User: The target is an SCP-2 sterol transfer family protein from Marinomonas spartinae: MSEVKAVFDAMLGRFDADEADDMSAVFQFDMDEGEHYHLSIEDGKCALAEGEHDDPTVTLEMDLQTLKDVMSGELDGMAAFMQGKIRADGDVMLATKLTQIFPH

The starting binder is a nanobody: QVQLQESGGGLVQAGGSLRLSCATSTHLSNILNMAWFRQAPGKEREFVAVLLISLGSTDYANSVKNRFTISRDNAKNTVYLQMNSLKPEDTAVYYCAAVLLALAGRLNEDSINWGQGTQVTVSS

Predicted complex (target, then binder):
Amino acid sequence: MSEVKAVFDAMLGRFDADEADDMSAVFQFDMDEGEHYHLSIEDGKCALAEGEHDDPTVTLEMDLQTLKDVMSGELDGMAAFMQGKIRADGDVMLATKLTQIFPH
Amino acid sequence: QVQLQESGGGLVQAGGSLRLSCATSTHLSNILNMAWFRQAPGKEREFVAVLLISLGSTDYANSVKNRFTISRDNAKNTVYLQMNSLKPEDTAVYYCAAVLLALAGRLNEDSINWGQGTQVTVSS
């Protein structure tokens, strides 16, 4: 199991269905390390899959350390974007909710 | 494109306070976020504070937490940085930055609108 996969598995385990109520979204993560994952949310459920989704709601590009720092609360997600550590395409407002949906 | 104009910088004694202003050329509702960064001589630009406009949420660098407060005045299309308990290490050029809501389709370094900066000097 790759270190990247382990981080996404941990994120999935932290999924808060109440925070994602009525949400229908696909978060595509294109990791700088070369791996791709997407988290799909619908009907209060979240699924993790490897690869590129055909129609993600938002695509985020970052390295693994940045993902860890953001999801742990050590680095603000918008601060990471402003510093060039995260690149985003799509529904950025939805992406700002990630730490609420997957609290640490 | 949005124009950002910083003001309020100057010379202040350690322990003092300053309020920086960043006036925008557009209504704040057109802005995704506003942030303050600073750059001391010979150092890289560093994050200070961010305000997510629609959510109202804020965050701060650890070095300025509980001393600096970011706020806004929607009627004036202006964001502020209240800096209290200033220290010599706060000496820097402070930059205002903004990302427009209309540019949220793909965010990269070119999506960030920067002001020209305002000098803050804290003497011991």

How does it sit?

Expert: Its Asn33, Ala35, Phe37, Phe47 and Ile112 cover a target helix bearing Met78, Ala79, Phe81, Met82 and Gln83. Binder Leu32 meets target Met93, Leu107 meets target Val92, and Asp59 lies against target Asp76. Numbering is sequential along each chain. Every structure and binding effect here is computed, not measured.

Each mutant is compared with the template, the best design so far, and its swaps carry forward only if it improves on that design.

User: What do alanine 97 to valine and glycine 105 to threonine do?

Expert: Predicted affinity is about the same. Val97 rests more fully on target Met82, and Thr105 forms a backbone hydrogen bond with target Gly90, without evident benefit.

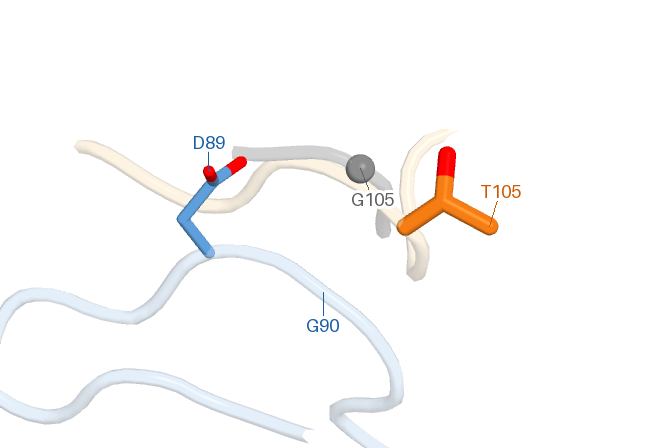
Glycine 105 to threonine near target Asp89 and Gly90, with the old residue gray, the new orange and the target blue. These views use one predicted model apiece and draw its polar contacts as dashes; the description keeps to bonds found in a majority of the models.

User: And leucine 55 to glycine with glutamate 109 to aspartate?

Expert: Little change is expected. Position 55 has no lasting contact either way, and shortening residue 109 removes only a glancing touch on target Gly84.

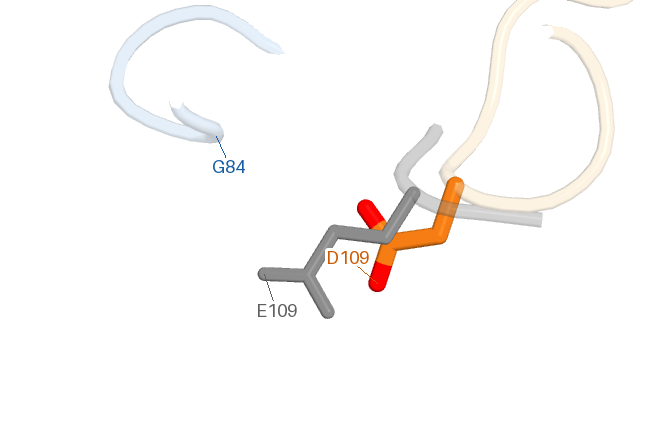
Glutamate 109 to aspartate near target Gly84.

User: What about leucine 107 to tyrosine?

Expert: That is a large predicted gain, and it becomes the template. In this CDR3 position, leucine reaches only target Val92. Tyrosine adds target Phe81 and Ala88, with a backbone hydrogen bond to Ala88. Its longer reach probably seats the loop better on this hydrophobic patch, though contacts elsewhere also rearrange.

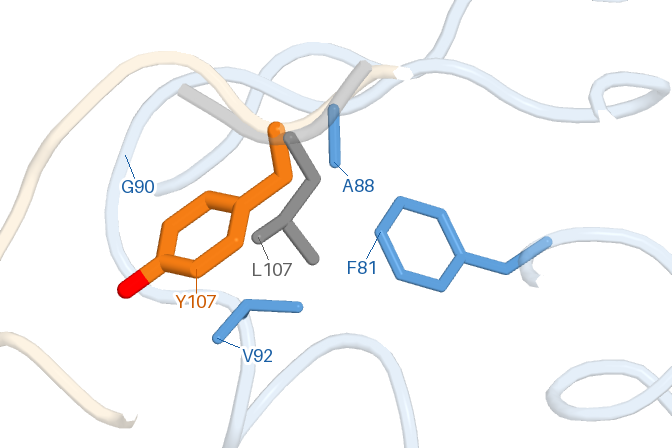
Leucine 107 to tyrosine near target Phe81, Ala88, Gly90 and Val92.

User: Asparagine 33 to serine with aspartate 59 to asparagine?

Expert: The pair is expected to enhance affinity, and both are kept. Asn59 hydrogen-bonds to target Asp76, where two negative charges previously faced each other. Ser33 keeps target Met78 but releases Met82. Relief of repulsion is a plausible cause, but neither swap is tested alone.

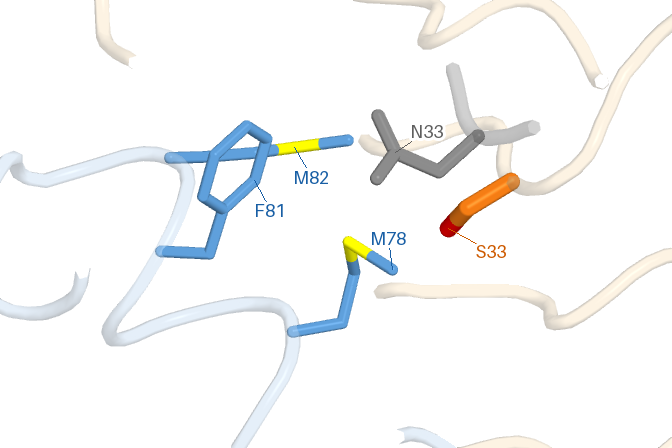
Asparagine 33 to serine near target Met78, Phe81 and Met82.

User: Alanine 104 to leucine with isoleucine 112 to valine?

Expert: A predicted gain brings both into the template. Leu104 only grazes target Gly90, as alanine does, while Val112 retains target Met82 and gives up Phe81. These contacts do not explain the improvement.

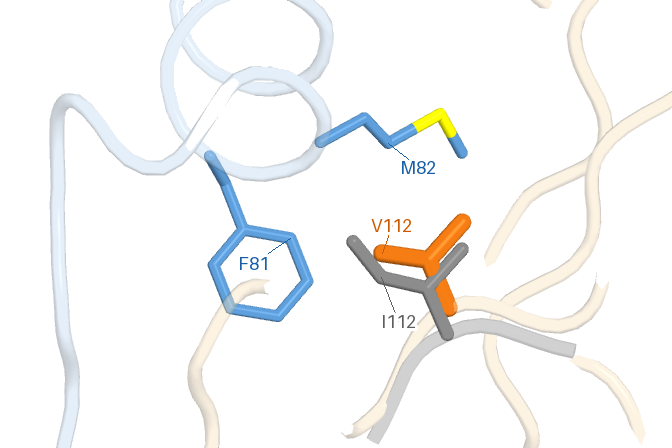
Isoleucine 112 to valine near target Phe81 and Met82.

User: How does tyrosine 107 to proline fare?

Expert: It is expected to reduce affinity, so tyrosine stays. Proline still lies against target Phe81 and Val92, but the backbone hydrogen bond to Ala88 disappears. Proline has no amide hydrogen and restricts the backbone, which may prevent that pairing.

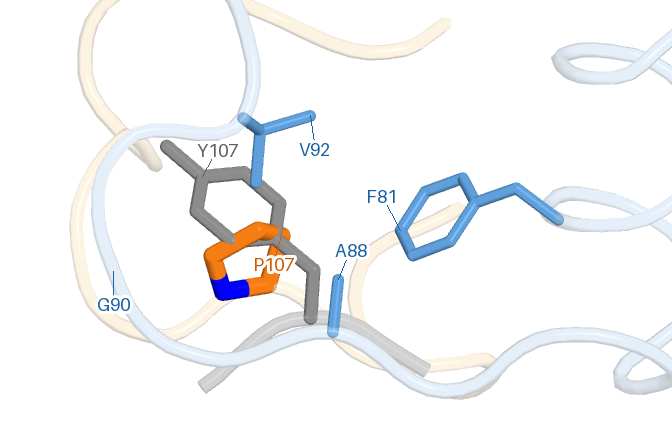
Tyrosine 107 to proline near target Phe81, Ala88, Gly90 and Val92.

User: Leucine 100 to proline with leucine 103 to serine?

Expert: The prediction hardly moves. Neither position holds the target steadily before or after, which may be why both swaps are tolerated.

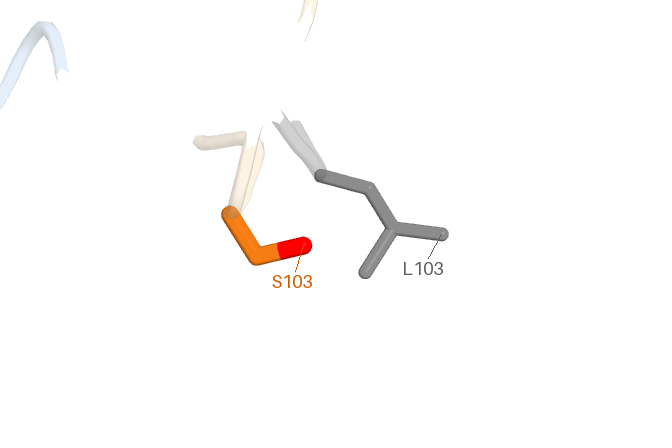
Leucine 103 to serine, with no target residue near enough to show.

User: And alanine 97 to glutamate?

Expert: This mutant shows a large predicted loss. Alanine brushes target Met82, and glutamate merely brushes Met82 and Gln83. The nanobody shifts, however, and despite new contacts elsewhere, its Leu32 and Val50 leave target Met78 and its Leu52 leaves target Thr96. Since valine is tolerated here, charge beside a hydrophobic surface is the likely problem.

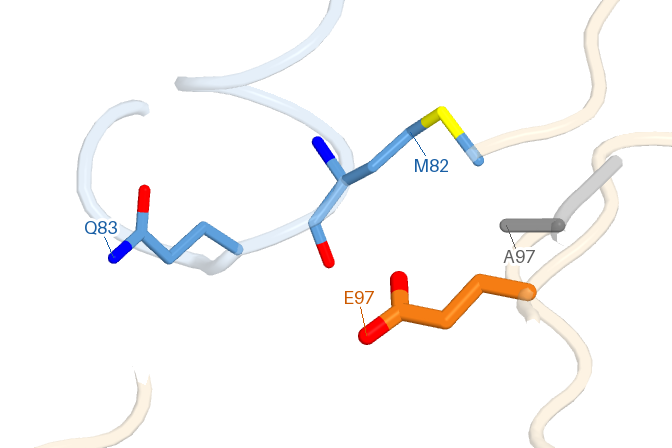
Alanine 97 to glutamate near target Met82 and Gln83.

User: Alanine 35 to isoleucine with valine 99 to threonine?

Expert: They are expected to reduce affinity sharply. Ile35 adds target Ala79 to its Met82 contact. Val99 nestles against target Phe81 and Met82, whereas polar threonine only skims Met82. Crowding at 35, lost hydrophobic packing at 99, or both could be responsible.

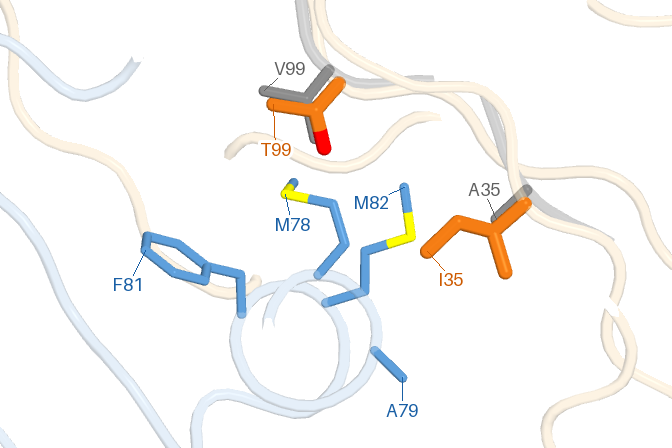
Alanine 35 to isoleucine and valine 99 to threonine near target Met78, Ala79, Phe81 and Met82.

User: Valine 99 to tryptophan with arginine 106 to isoleucine?

Expert: The predicted loss is large. Trp99 keeps target Phe81 but trades Met82 for Met78 and Val92, while binder Tyr107 loses target Phe81, suggesting that the big ring displaces its neighbors. Ile106 also forfeits arginine's salt bridge to target Glu61, so the blame cannot be divided.

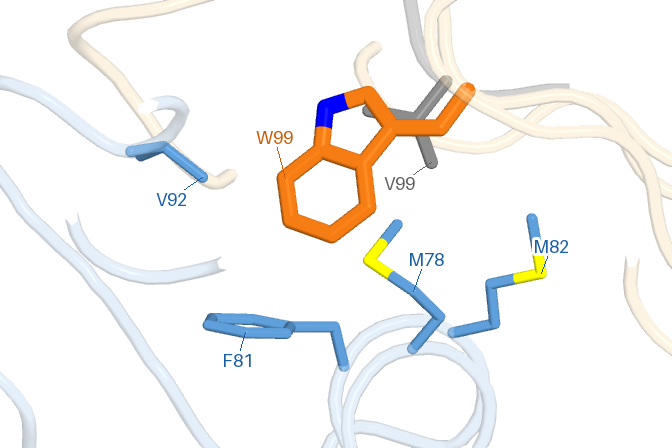
Valine 99 to tryptophan near target Met78, Phe81, Met82 and Val92.

User: What of alanine 97 to glycine with tyrosine 107 to methionine?

Expert: Affinity is expected to hold roughly steady. Residue 97 still makes only faint contact with target Met82. Met107 preserves the packing on target Phe81 and Val92 and the backbone bond to Ala88, so a ring seems unnecessary.

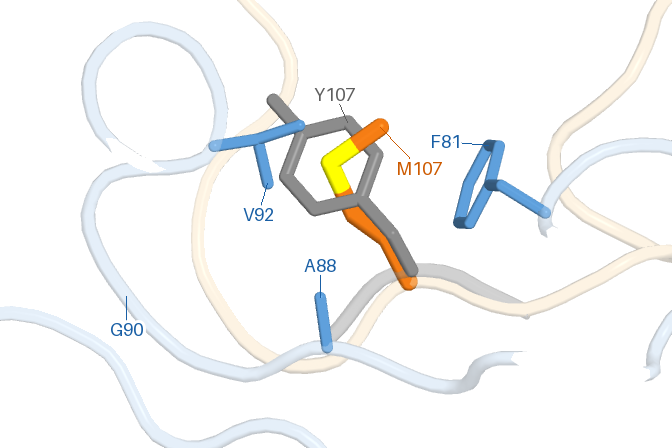
Tyrosine 107 to methionine near target Phe81, Ala88, Gly90 and Val92.

User: And tyrosine 107 to phenylalanine?

Expert: No real change is predicted, and the template keeps tyrosine. Phenylalanine makes the same contacts with target Phe81, Val92 and Ala88, implying that the hydroxyl contributes little.

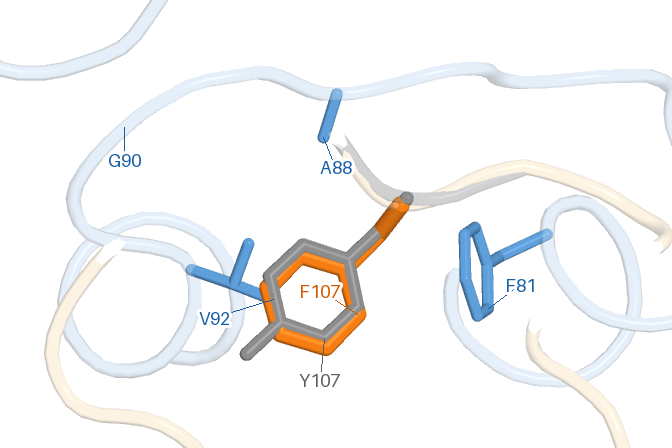
Tyrosine 107 to phenylalanine near target Phe81, Ala88, Gly90 and Val92.

User: Serine 33 to threonine with glutamate 109 to leucine?

Expert: Together they give a large predicted loss. Thr33 touches target Met82 as well as Met78, and Leu109 touches target Gln83 as well as Gly84. Meanwhile, binder Leu32 and Val50 come away from target Met78, which may outweigh those additions.

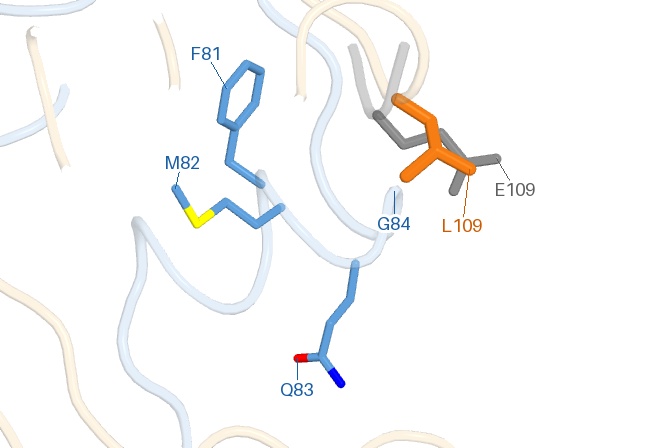
Glutamate 109 to leucine near target Phe81, Met82, Gln83 and Gly84.

User: Glycine 105 to glutamine with arginine 106 to tyrosine?

Expert: This mutant is predicted to be about level with the template. Gln105 loses the backbone bond that glycine now makes to target Gly90. Tyr106 replaces the salt bridge to target Glu61 with a hydrogen bond, removes a positive charge beside target Arg87, and spreads onto Ala88 and Asp89. These effects may cancel.

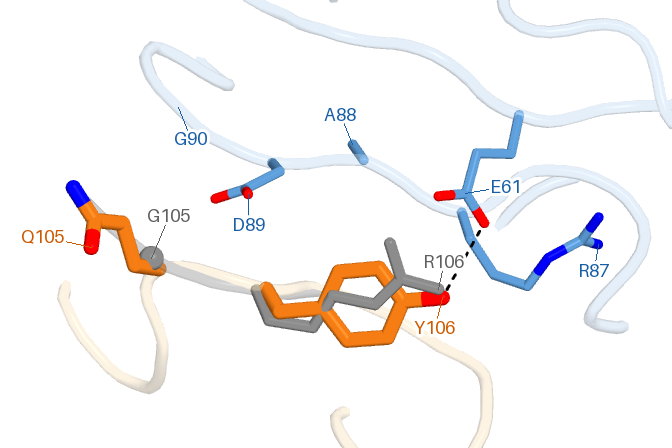
Glycine 105 to glutamine and arginine 106 to tyrosine near target Glu61, Arg87, Ala88, Asp89 and Gly90.

User: Alanine 35 to tryptophan with leucine 55 to methionine?

Expert: A steep loss is predicted. The mutant cannot be placed reliably on the target, so its contacts are unknown. In the template, Ala35 sits against target Met82, while Leu55 only skims target Thr96 and Lys97. Tryptophan may simply not fit.

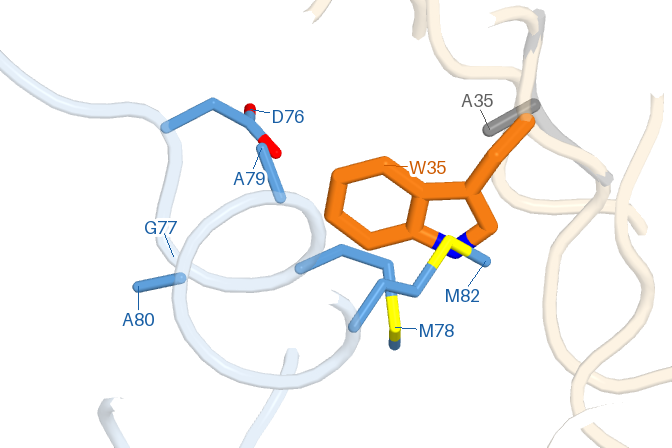
Alanine 35 to tryptophan, overlaid on the template's pose, near target Met78, Ala79 and Met82.

User: Asparagine 108 to phenylalanine with valine 112 to tryptophan?

Expert: These are expected to reduce affinity greatly. Phe108 loses asparagine's light touches on target Phe81 and Arg87. Trp112 keeps target Met82, hydrogen-bonds to its backbone and adds Phe81. Binder Tyr107, though, loses its hold on target Phe81, Val92 and Ala88, perhaps because tryptophan competes for space.

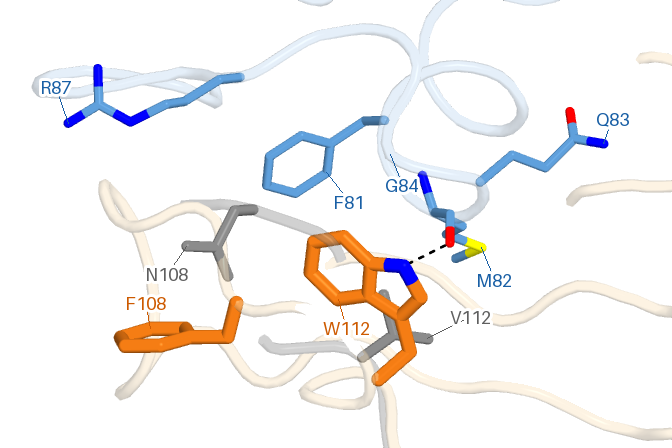
Asparagine 108 to phenylalanine and valine 112 to tryptophan near target Phe81, Met82, Gln83, Gly84 and Arg87.

User: Which design is best overall?

Expert: The template carrying Ser33, Asn59, Leu104, Tyr107 and Val112, with a confidently modelled interface and a large predicted gain over the start: QVQLQESGGGLVQAGGSLRLSCATSTHLSNILSMAWFRQAPGKEREFVAVLLISLGSTNYANSVKNRFTISRDNAKNTVYLQMNSLKPEDTAVYYCAAVLLALLGRYNEDSVNWGQGTQVTVSS

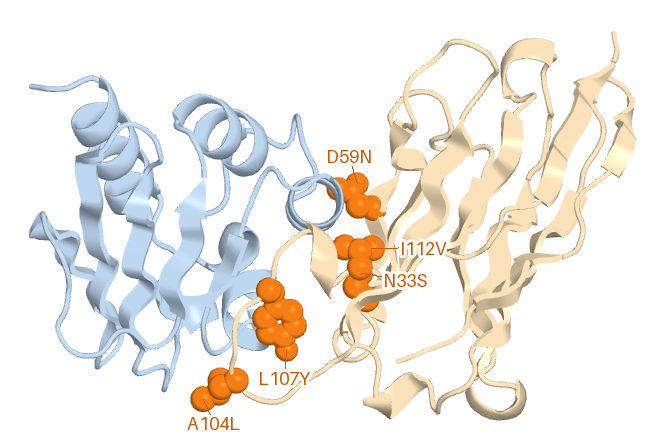
The final complex, with the target pale blue, the binder pale orange and side chains that differ from the start as orange spheres.

User: What does this target want from a binder?

Expert: The predictions favor snug, mostly hydrophobic cover for target Met78, Phe81 and Met82, supplied by binder Leu32, Ser33, Ala35, Phe37, Val50, Leu52, Val99 and Val112. The clearest preference is at binder position 107: tyrosine, phenylalanine or methionine spanning target Phe81 and Val92, with a backbone free to bond to Ala88. At the polar edges, they favor a neutral hydrogen-bonding residue at 59 facing target Asp76, and possibly a partner at 106 for target Glu61.

They disfavor proline at 107 and glutamate at 97. Bulk at 35, 99 or 112, polarity at 99, and Thr33 with Leu109 also look harmful, although that evidence comes only from paired swaps. New contacts do not appear to pay when they cost the existing grip on target Met78 or unseat binder residue 107.